The target is a bacterial phosphoesterase, or possibly one domain of it.

Target sequence: MLLIGVTGDTHNNLKNISKICDLFNQANPSLVIHTGDITLPKSLVAFSKLEIPLIGVFGNNDLEEKEALLIESKKFNFELYSEPYFFKKDNFKFAIIHHPELIDKKMTKEMDFIFHGHTHRYRSEIVNKALIFNPGECAGILTGKNHIGLVDTKTKESKIISF

Starting minibinder sequence: GPPTPEERRLEVEKDRLGDEVYHQHDQFAEAEDRYEAAVANGDPRTGALLARKERKQREYEEAGRAWQAVVEALQ

Here is the predicted structure of the unmutated complex.
Amino acid sequence: MLLIGVTGDTHNNLKNISKICDLFNQANPSLVIHTGDITLPKSLVAFSKLEIPLIGVFGNNDLEEKEALLIESKKFNFELYSEPYFFKKDNFKFAIIHHPELIDKKMTKEMDFIFHGHTHRYRSEIVNKALIFNPGECAGILTGKNHIGLVDTKTKESKIISF
Amino acid sequence: GPPTPEERRLEVEKDRLGDEVYHQHDQFAEAEDRYEAAVANGDPRTGALLARKERKQREYEEAGRAWQAVVEALQ
Repeated sequence: MLLIGVTGDTHNNLKNISKICDLFNQANPSLVIHTGDITLPKSLVAFSKLEIPLIGVFGNNDLEEKEALLIESKKFNFELYSEPYFFKKDNFKFAIIHHPELIDKKMTKEMDFIFHGHTHRYRSEIVNKALIFNPGECAGILTGKNHIGLVDTKTKESKIISF
Repeated sequence: GPPTPEERRLEVEKDRLGDEVYHQHDQFAEAEDRYEAAVANGDPRTGALLARKERKQREYEEAGRAWQAVVEALQ
């Protein structure tokens, strides 16, 4: 069983990032996905207490800090890429995207999982074979409600942890 | 019941302004970070960086008020 943690749009909320790391460390997924909008290197330092590998993409608010984020990420077990980023793990195909507008019909037919950010809104739906998933807001700026996701790759079931 | 045309317009504007709030928040966070680093390093530009930080703070607060006004209009 492969459990994937999903977060994103953390927007330098260091307190919430610390809580996110505690929740993922307790749930112990095999991988954590960050869907972008990090946005300062100090946020990656806050993520350093995470005991699980992190793969992420840059969002629209990361671009001015991209080089500094890349330098800081090399100090940790974090990989950061330009969106869309595609990879395979345990015979499943994944896409990480910040802007959901990049999701097209070909992607939903070819990918098993598509994780996206940007909207700050919960999304969990199957289109063709792909589970498209966004756990919702976790920086607390607009609603004050915070969420992270756990996804079971074999069943395509998702769980939200709220804090 | 289905949203009216005005409610749909306001929902689109709320989303646009929400994006702006997050953008301005991040701009203010960057300005704070630069100011704090300048203070820690004894940088002679601390006065200018404080002024920039204070301007970014006001811009963030203005974005928040604009978003909140649309939220209230939708109630």

Every structure and every change in binding described here is a computed prediction, not a measurement.

What happens when Tyr22, in the binder's first helix, is swapped to Pro?

Prediction: The candidate is predicted to bind far worse than the starting design, which remains the reference. Tyr22 lies against the target's His11, His120, Glu137, Ile141 and Leu142, and hydrogen bonds to Glu137. Proline keeps only the contacts with His120 and Ile141. Losing the ring and hydroxyl probably does much of the damage, and proline may also strain the helix.

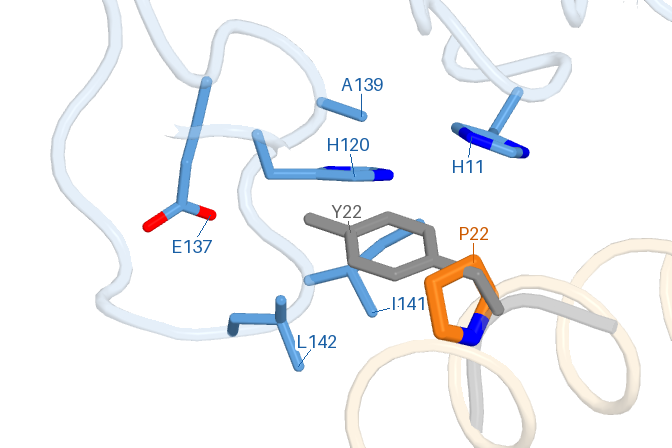
Tyr22 to Pro, with the old side chain in gray, the new one in orange, and target residues including His11, His120 and Glu137 in blue. Throughout, dashed lines are the polar contacts of just the one model drawn; the discussion ignores those that don't recur across predictions.

How does the neighboring swap, His23 to Thr, fare?

Prediction: It is predicted to bind worse, and the reference stays. Both side chains hydrogen bond to the target's Asn61, so that bond does not explain the difference. The binder's His25 loses its packing against the target's His11, which may reflect a less favorable seating of the helix.

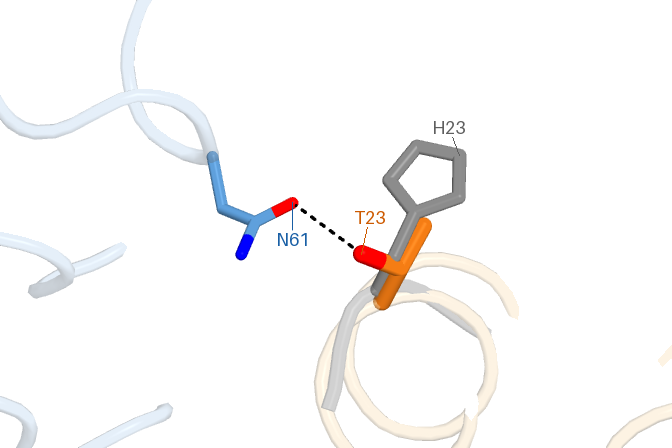
His23 to Thr, beside the target's Asn61.

What follows from swapping Ala29 to Gln, further along the first helix?

Prediction: Worse binding is predicted, so the swap is dropped. Alanine only grazes the target's Asn12 and Leu40, whereas glutamine hydrogen bonds to Asn12. However, the binder's His25, Asp26 and Glu30 lose their packing against the target's His11, Asn61 and Leu40, respectively. The binder's Asp19 meets the target's His118 but also nears the like-charged Asp37. The new bond seems to come at the expense of the surrounding fit.

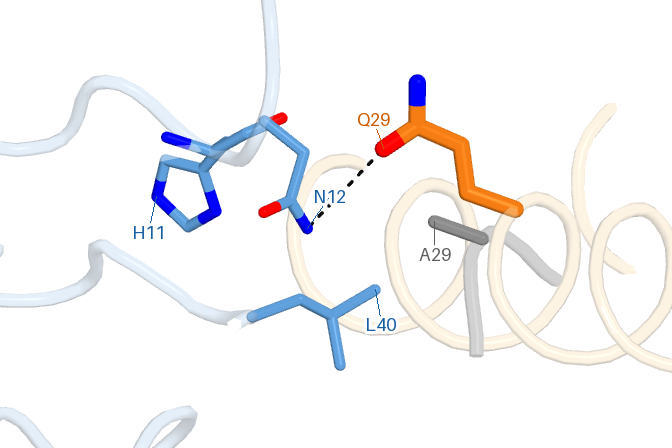
Ala29 to Gln, with the target's His11, Asn12 and Leu40.

Does Glu7 to Arg, near the start of the first helix, make a difference?

Prediction: The candidate is predicted to bind about as well as the reference, which stays. Neither side chain makes lasting contact with the target, so the reversed charge presumably has no partner to attract or repel.

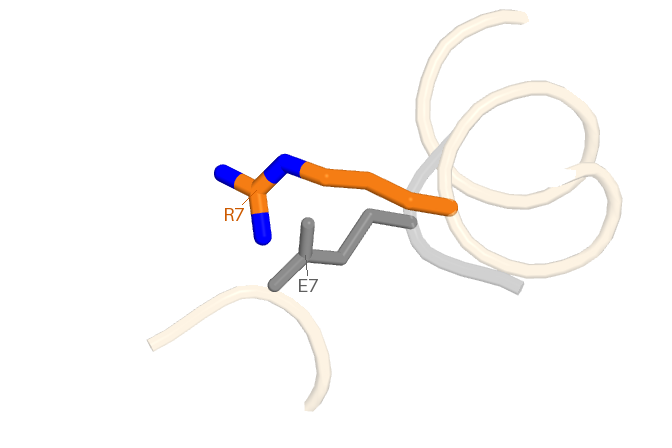
Glu7 to Arg, with no target residue near enough to draw.

What is the effect of Tyr22 to Thr?

Prediction: This candidate is predicted to bind far worse and is set aside. Its placement on the target is too uncertain to assign contacts. Threonine has a hydroxyl, but is probably too short to reach the target's Glu137 or replace the ring's packing.

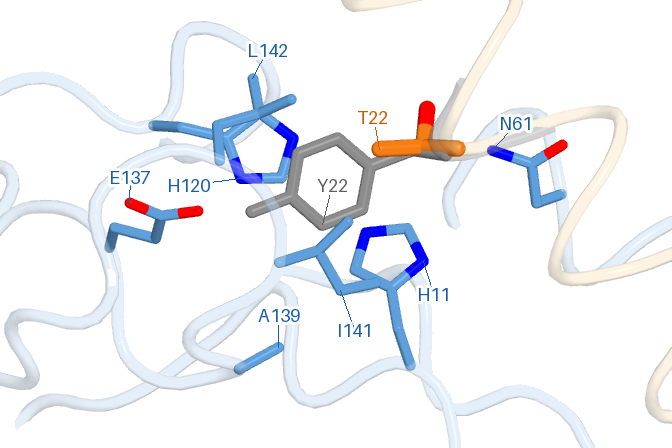
Tyr22 to Thr, overlaid on the reference's pose, with target residues including His11, His120 and Glu137.

How does Ala29 to Ser compare with the reference?

Prediction: Predicted binding is essentially unchanged, and alanine stays. Serine brushes the target's Asn12 and Leu40 just as alanine does, and its small hydroxyl finds no steady partner on the target.

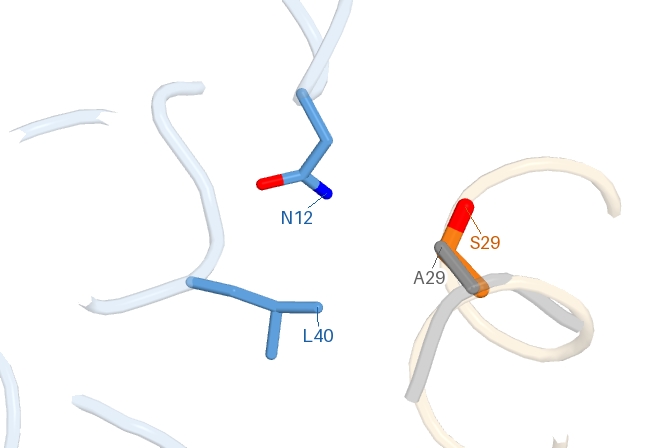
Ala29 to Ser, near the target's Asn12 and Leu40.

What does Trp67 to Tyr do in the binder's second helix?

Prediction: The candidate is predicted to bind better and becomes the reference. Both aromatic side chains rest against the target's Leu142, so the contacts do not account for the gain. The smaller ring may sit more comfortably beside this leucine, but that is conjecture.

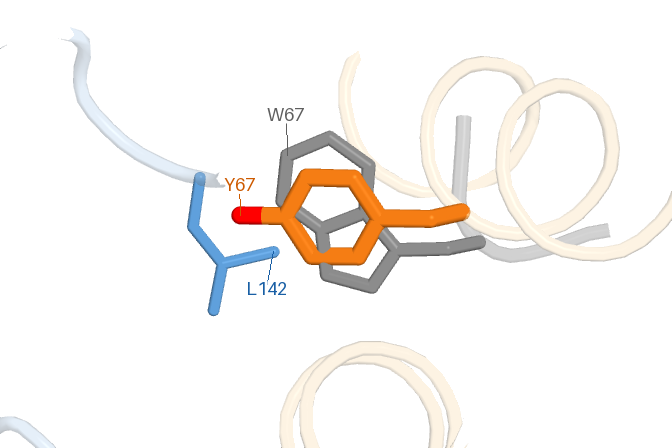
Trp67 to Tyr, beside the target's Leu142.

With Tyr67 in place, what comes of Ala29 to Ile?

Prediction: The two designs are predicted to bind about equally, so the reference stands. Isoleucine packs against the target's Asn12, which alanine only skims. Pressing a hydrocarbon against this polar residue apparently offers little.

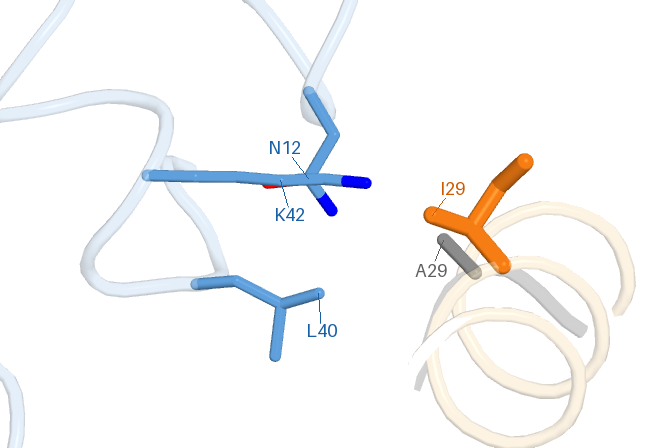
Ala29 to Ile, with the target's Asn12, Leu40 and Lys42.

What happens when the first helix gains a side chain through Gly18 to Gln?

Prediction: No clear change in binding is predicted, and glycine is retained. Where glycine hardly meets the target's Leu142, glutamine packs against it and hydrogen bonds to the backbone of the target's Thr119. The binder's Asp33 also gains packing with the target's Lys42. In exchange, the binder's Val21 loses the target's Leu142, while Tyr22 loses its packing with the target's Glu137 and a hydrogen bond to the Ile141 backbone. The gains and losses plausibly cancel.

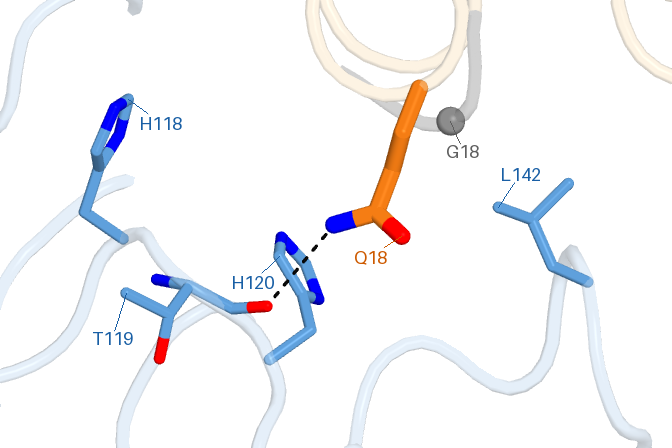
Gly18 to Gln, with the target's His118, Thr119, His120 and Leu142.

Where does Asp15 to Ala, also in the first helix, leave the design?

Prediction: It is predicted to bind about as well as before, and the reference keeps Asp15. Aspartate forms a salt bridge with the target's Arg121, which alanine scarcely reaches. The bridge seems to contribute little, as is common when water competes for both charges.

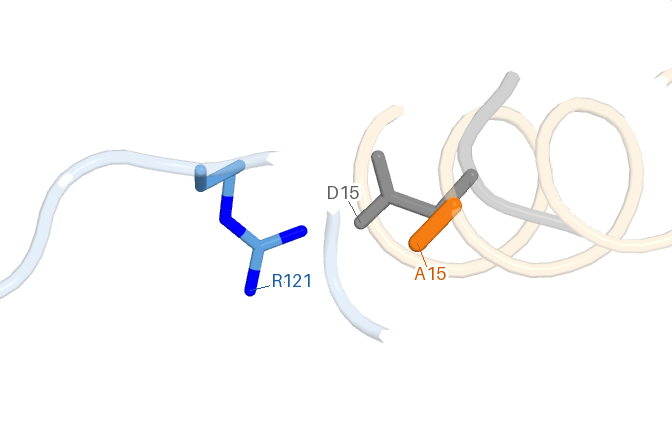
Asp15 to Ala, beside the target's Arg121.

What about Asp19 to Ile, one helical turn along?

Prediction: Better binding is predicted, and this candidate becomes the reference, carrying Ile19 and Tyr67. Aspartate makes only glancing contact with the target's His118 and His120, while isoleucine packs against His118. The binder's Tyr22 gains a hydrogen bond to the backbone of the target's Gly140, and the binder's Asp26 gains one to the target's Asn61. A nonpolar side chain probably suits the histidine ring better, and removing a negative charge from the neighborhood of the target's Asp37 may also help.

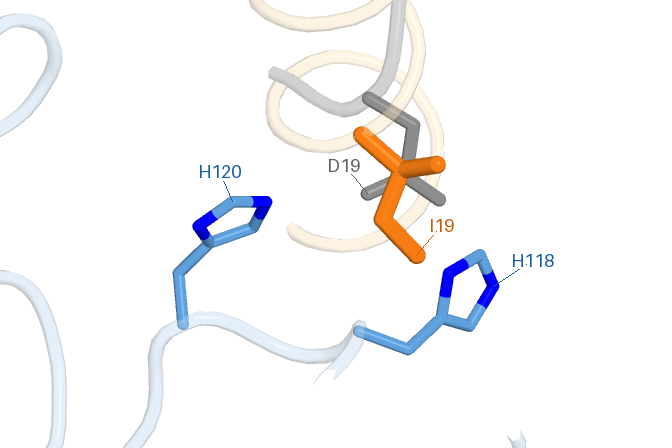
Asp19 to Ile, with the target's His118 and His120.

How does Tyr22 to Ala fare in this reference?

Prediction: The candidate is predicted to bind far worse, so tyrosine stays. Tyr22 now packs against the target's His11, His120, Glu137, Ala139, Ile141 and Leu142, and hydrogen bonds to Glu137 and the backbone of Gly140 and Ile141. Alanine retains only the His11 contact. The binder's His25 trades packing on the target's His11 for a hydrogen bond to its backbone, and the binder's Asp26 and Ala29 engage the target's Asn12, evidently without compensating. Since alanine favors helices, the loss points to the missing tyrosine side chain itself.

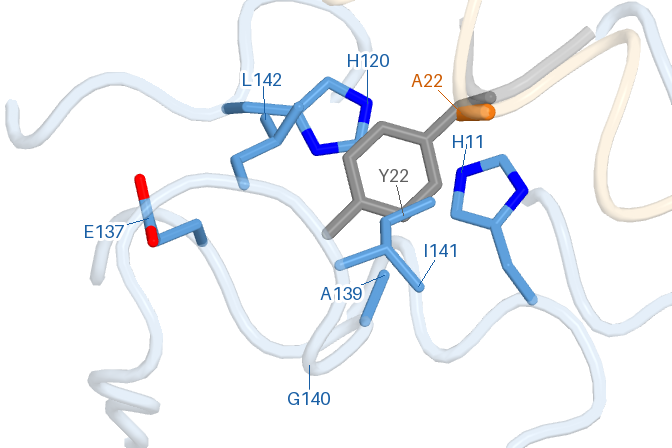
Tyr22 to Ala, with target residues including His11, Glu137, Gly140 and Ile141.

And what is the result of Tyr22 to His?

Prediction: Here too, far worse binding is predicted, and the reference holds. Histidine packs against the target's His11, His120, Ile141 and Leu142 and hydrogen bonds to His120. It misses the target's Ala139 and forms none of tyrosine's bonds to Glu137 or the backbone. Nearby, the binder's Asp26 switches a hydrogen bond from the target's Asn61 to Asn12. A ring alone appears insufficient, with the site likely needing tyrosine's reach and hydroxyl too.

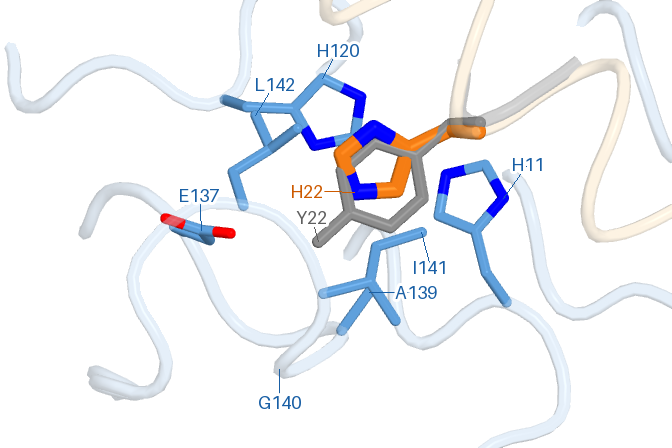
Tyr22 to His, with target residues including His11, His120, Glu137 and Ala139.

What follows from Tyr60 to Gly in the second helix?

Prediction: The candidate is predicted to bind much like the reference, and the swap is not kept. Tyr60 only brushes the target's Ile141, and glycine makes no steady contact, while the binder's His25 picks up a hydrogen bond to the backbone of the target's His11. This ring seems peripheral to binding, although glycine could still make the helix less stable.

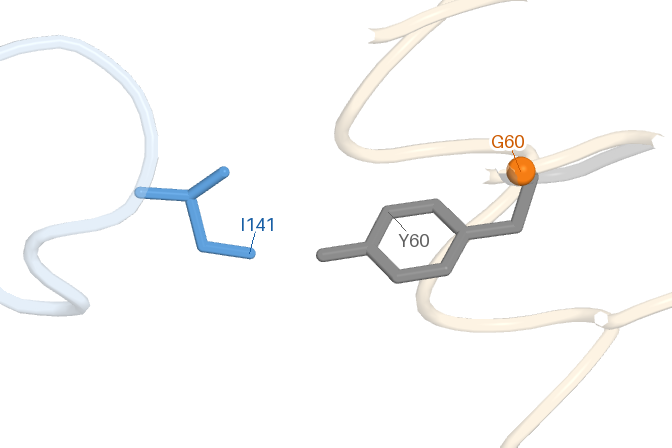
Tyr60 to Gly, near the target's Ile141.

Does Lys14 to Arg, in the first helix, change anything?

Prediction: Predicted binding stays about level, so Lys14 remains. The swap preserves the positive charge, and neither side chain holds a contact with the target.

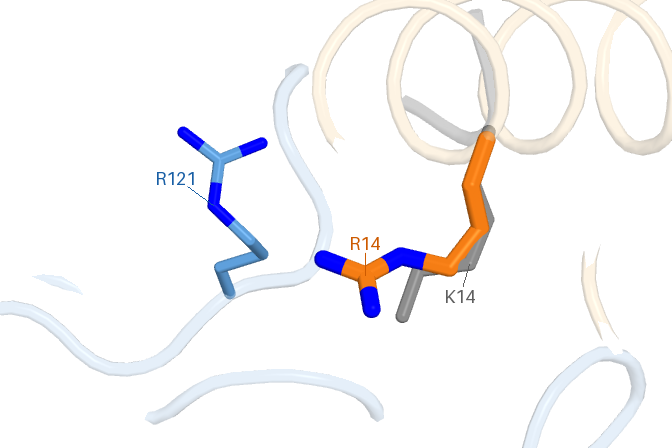
Lys14 to Arg, with the target's Arg121.

What is the effect of Glu30 to Ile in the same helix?

Prediction: This candidate is predicted to bind better, and Ile30 joins Ile19 and Tyr67 in the reference. Glutamate touches the target's Leu40 but lies near the like-charged Glu65. Isoleucine removes that repulsion and packs against the target's Thr39, Leu40, Glu64 and Glu65, presumably using the glutamates' carbon stems. The binder's Ile19 also reaches the target's Thr119, and the binder's Asp26 settles against the target's Thr39, hydrogen bonding there instead of to Asn61. Both charge relief and broader packing could contribute.

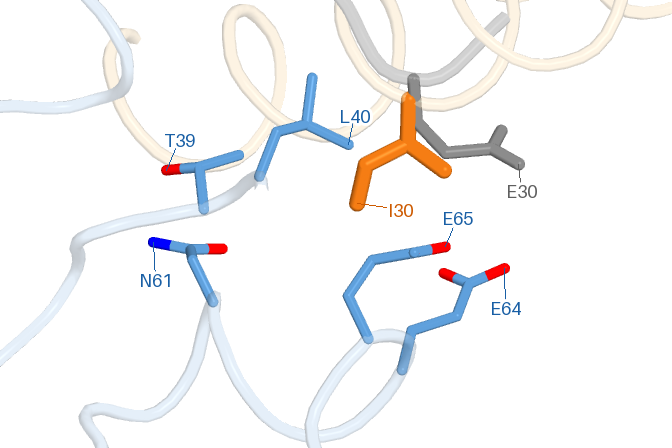
Glu30 to Ile, with the target's Thr39, Leu40, Asn61, Glu64 and Glu65.

What happens on going from Ile30 to Ala?

Prediction: The candidate is predicted to bind worse, and isoleucine is kept. Alanine just grazes the target's Leu40 and loses Thr39, Glu64 and Glu65. The binder's Ile19 lets go of the target's Thr119, and the binder's Asp26 returns from the target's Thr39 to Asn61. Both side chains are uncharged, so isoleucine's nonpolar bulk appears to matter beyond any relief of repulsion.

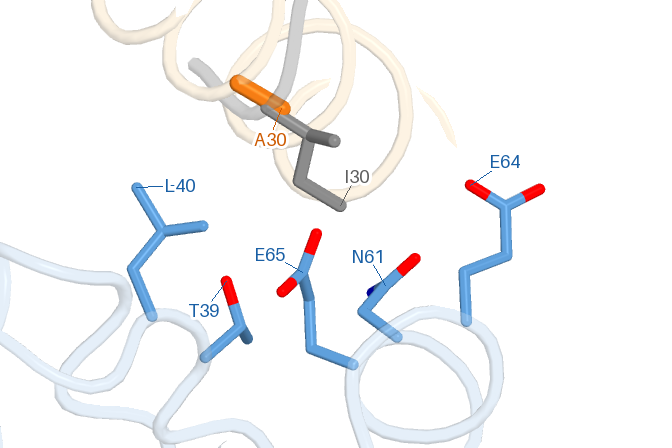
Ile30 to Ala, with the target's Thr39, Leu40, Asn61, Glu64 and Glu65.

How does Ala29 to Ile fare with Ile30 beside it?

Prediction: It is predicted to bind about the same, leaving the reference unchanged. Alanine makes only faint contact with the target's Leu40, whereas isoleucine packs against Asn12, Thr39 and Leu40. The binder's Ile30, however, loses the target's Glu64, which may offset the added packing.

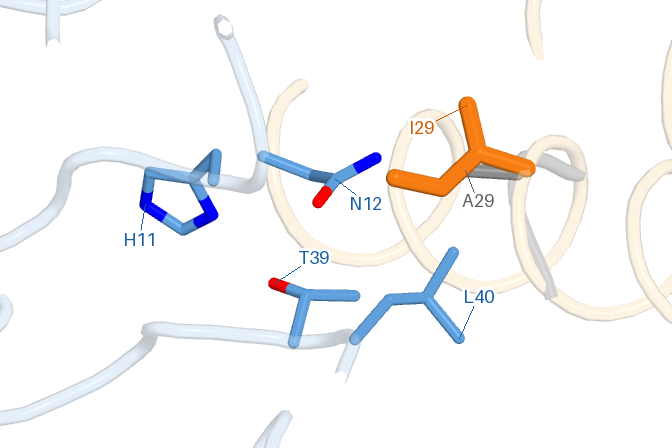
Ala29 to Ile, with the target's His11, Asn12, Thr39 and Leu40.

The best design overall carries Trp67 to Tyr, Asp19 to Ile and Glu30 to Ile. It is predicted to bind far better than the starting design, and its modelled interface is a confident one.

Final sequence: GPPTPEERRLEVEKDRLGIEVYHQHDQFAIAEDRYEAAVANGDPRTGALLARKERKQREYEEAGRAYQAVVEALQ

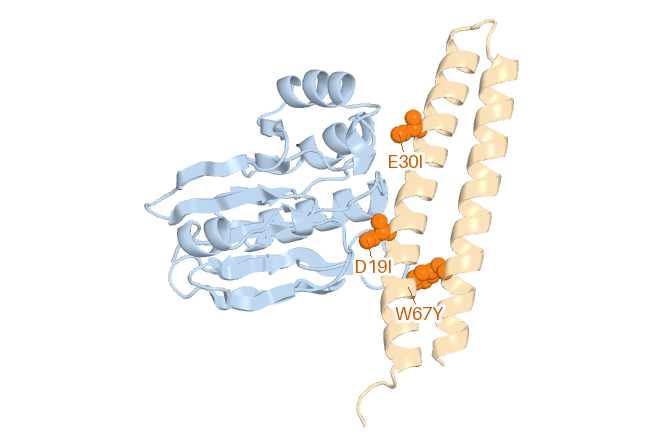
The final complex, with the target in pale blue, the binder in pale orange and the side chains that differ from the start as orange spheres.

For this target, the predictions favor a helix anchored by tyrosine at binder position 22, lying among the target's His11, His120 and the loop from Glu137 to Leu142, with hydrogen bonds to Glu137 and the loop's backbone. On either side, they favor isoleucine over an acidic residue: at binder position 19 against the target's His118 and Thr119, and at position 30 against the target's Thr39, Leu40, Glu64 and Glu65. They also prefer tyrosine to tryptophan at binder position 67, beside the target's Leu142, and histidine to threonine at position 23, beside the target's Asn61.

Other binder residues complete the modelled interface, though no swap tests them. Val21 meets the target's Leu142, His25 meets the target's His11 and Ile141, and Asp26 hydrogen bonds to the target's His11 and Thr39. The binder's Asp33 forms a salt bridge with the target's Lys42, as Arg34 does with the target's Glu64 and Glu65.

The swaps tried at binder positions 7, 14, 15, 18 and 60 make little predicted difference, and position 29 accepts alanine, serine or isoleucine. The predictions argue against replacing Tyr22, putting a negative charge at position 19 or 30, shrinking Ile30 to alanine, or adding a contact that unsettles its neighbors, as glutamine at position 29 appears to do.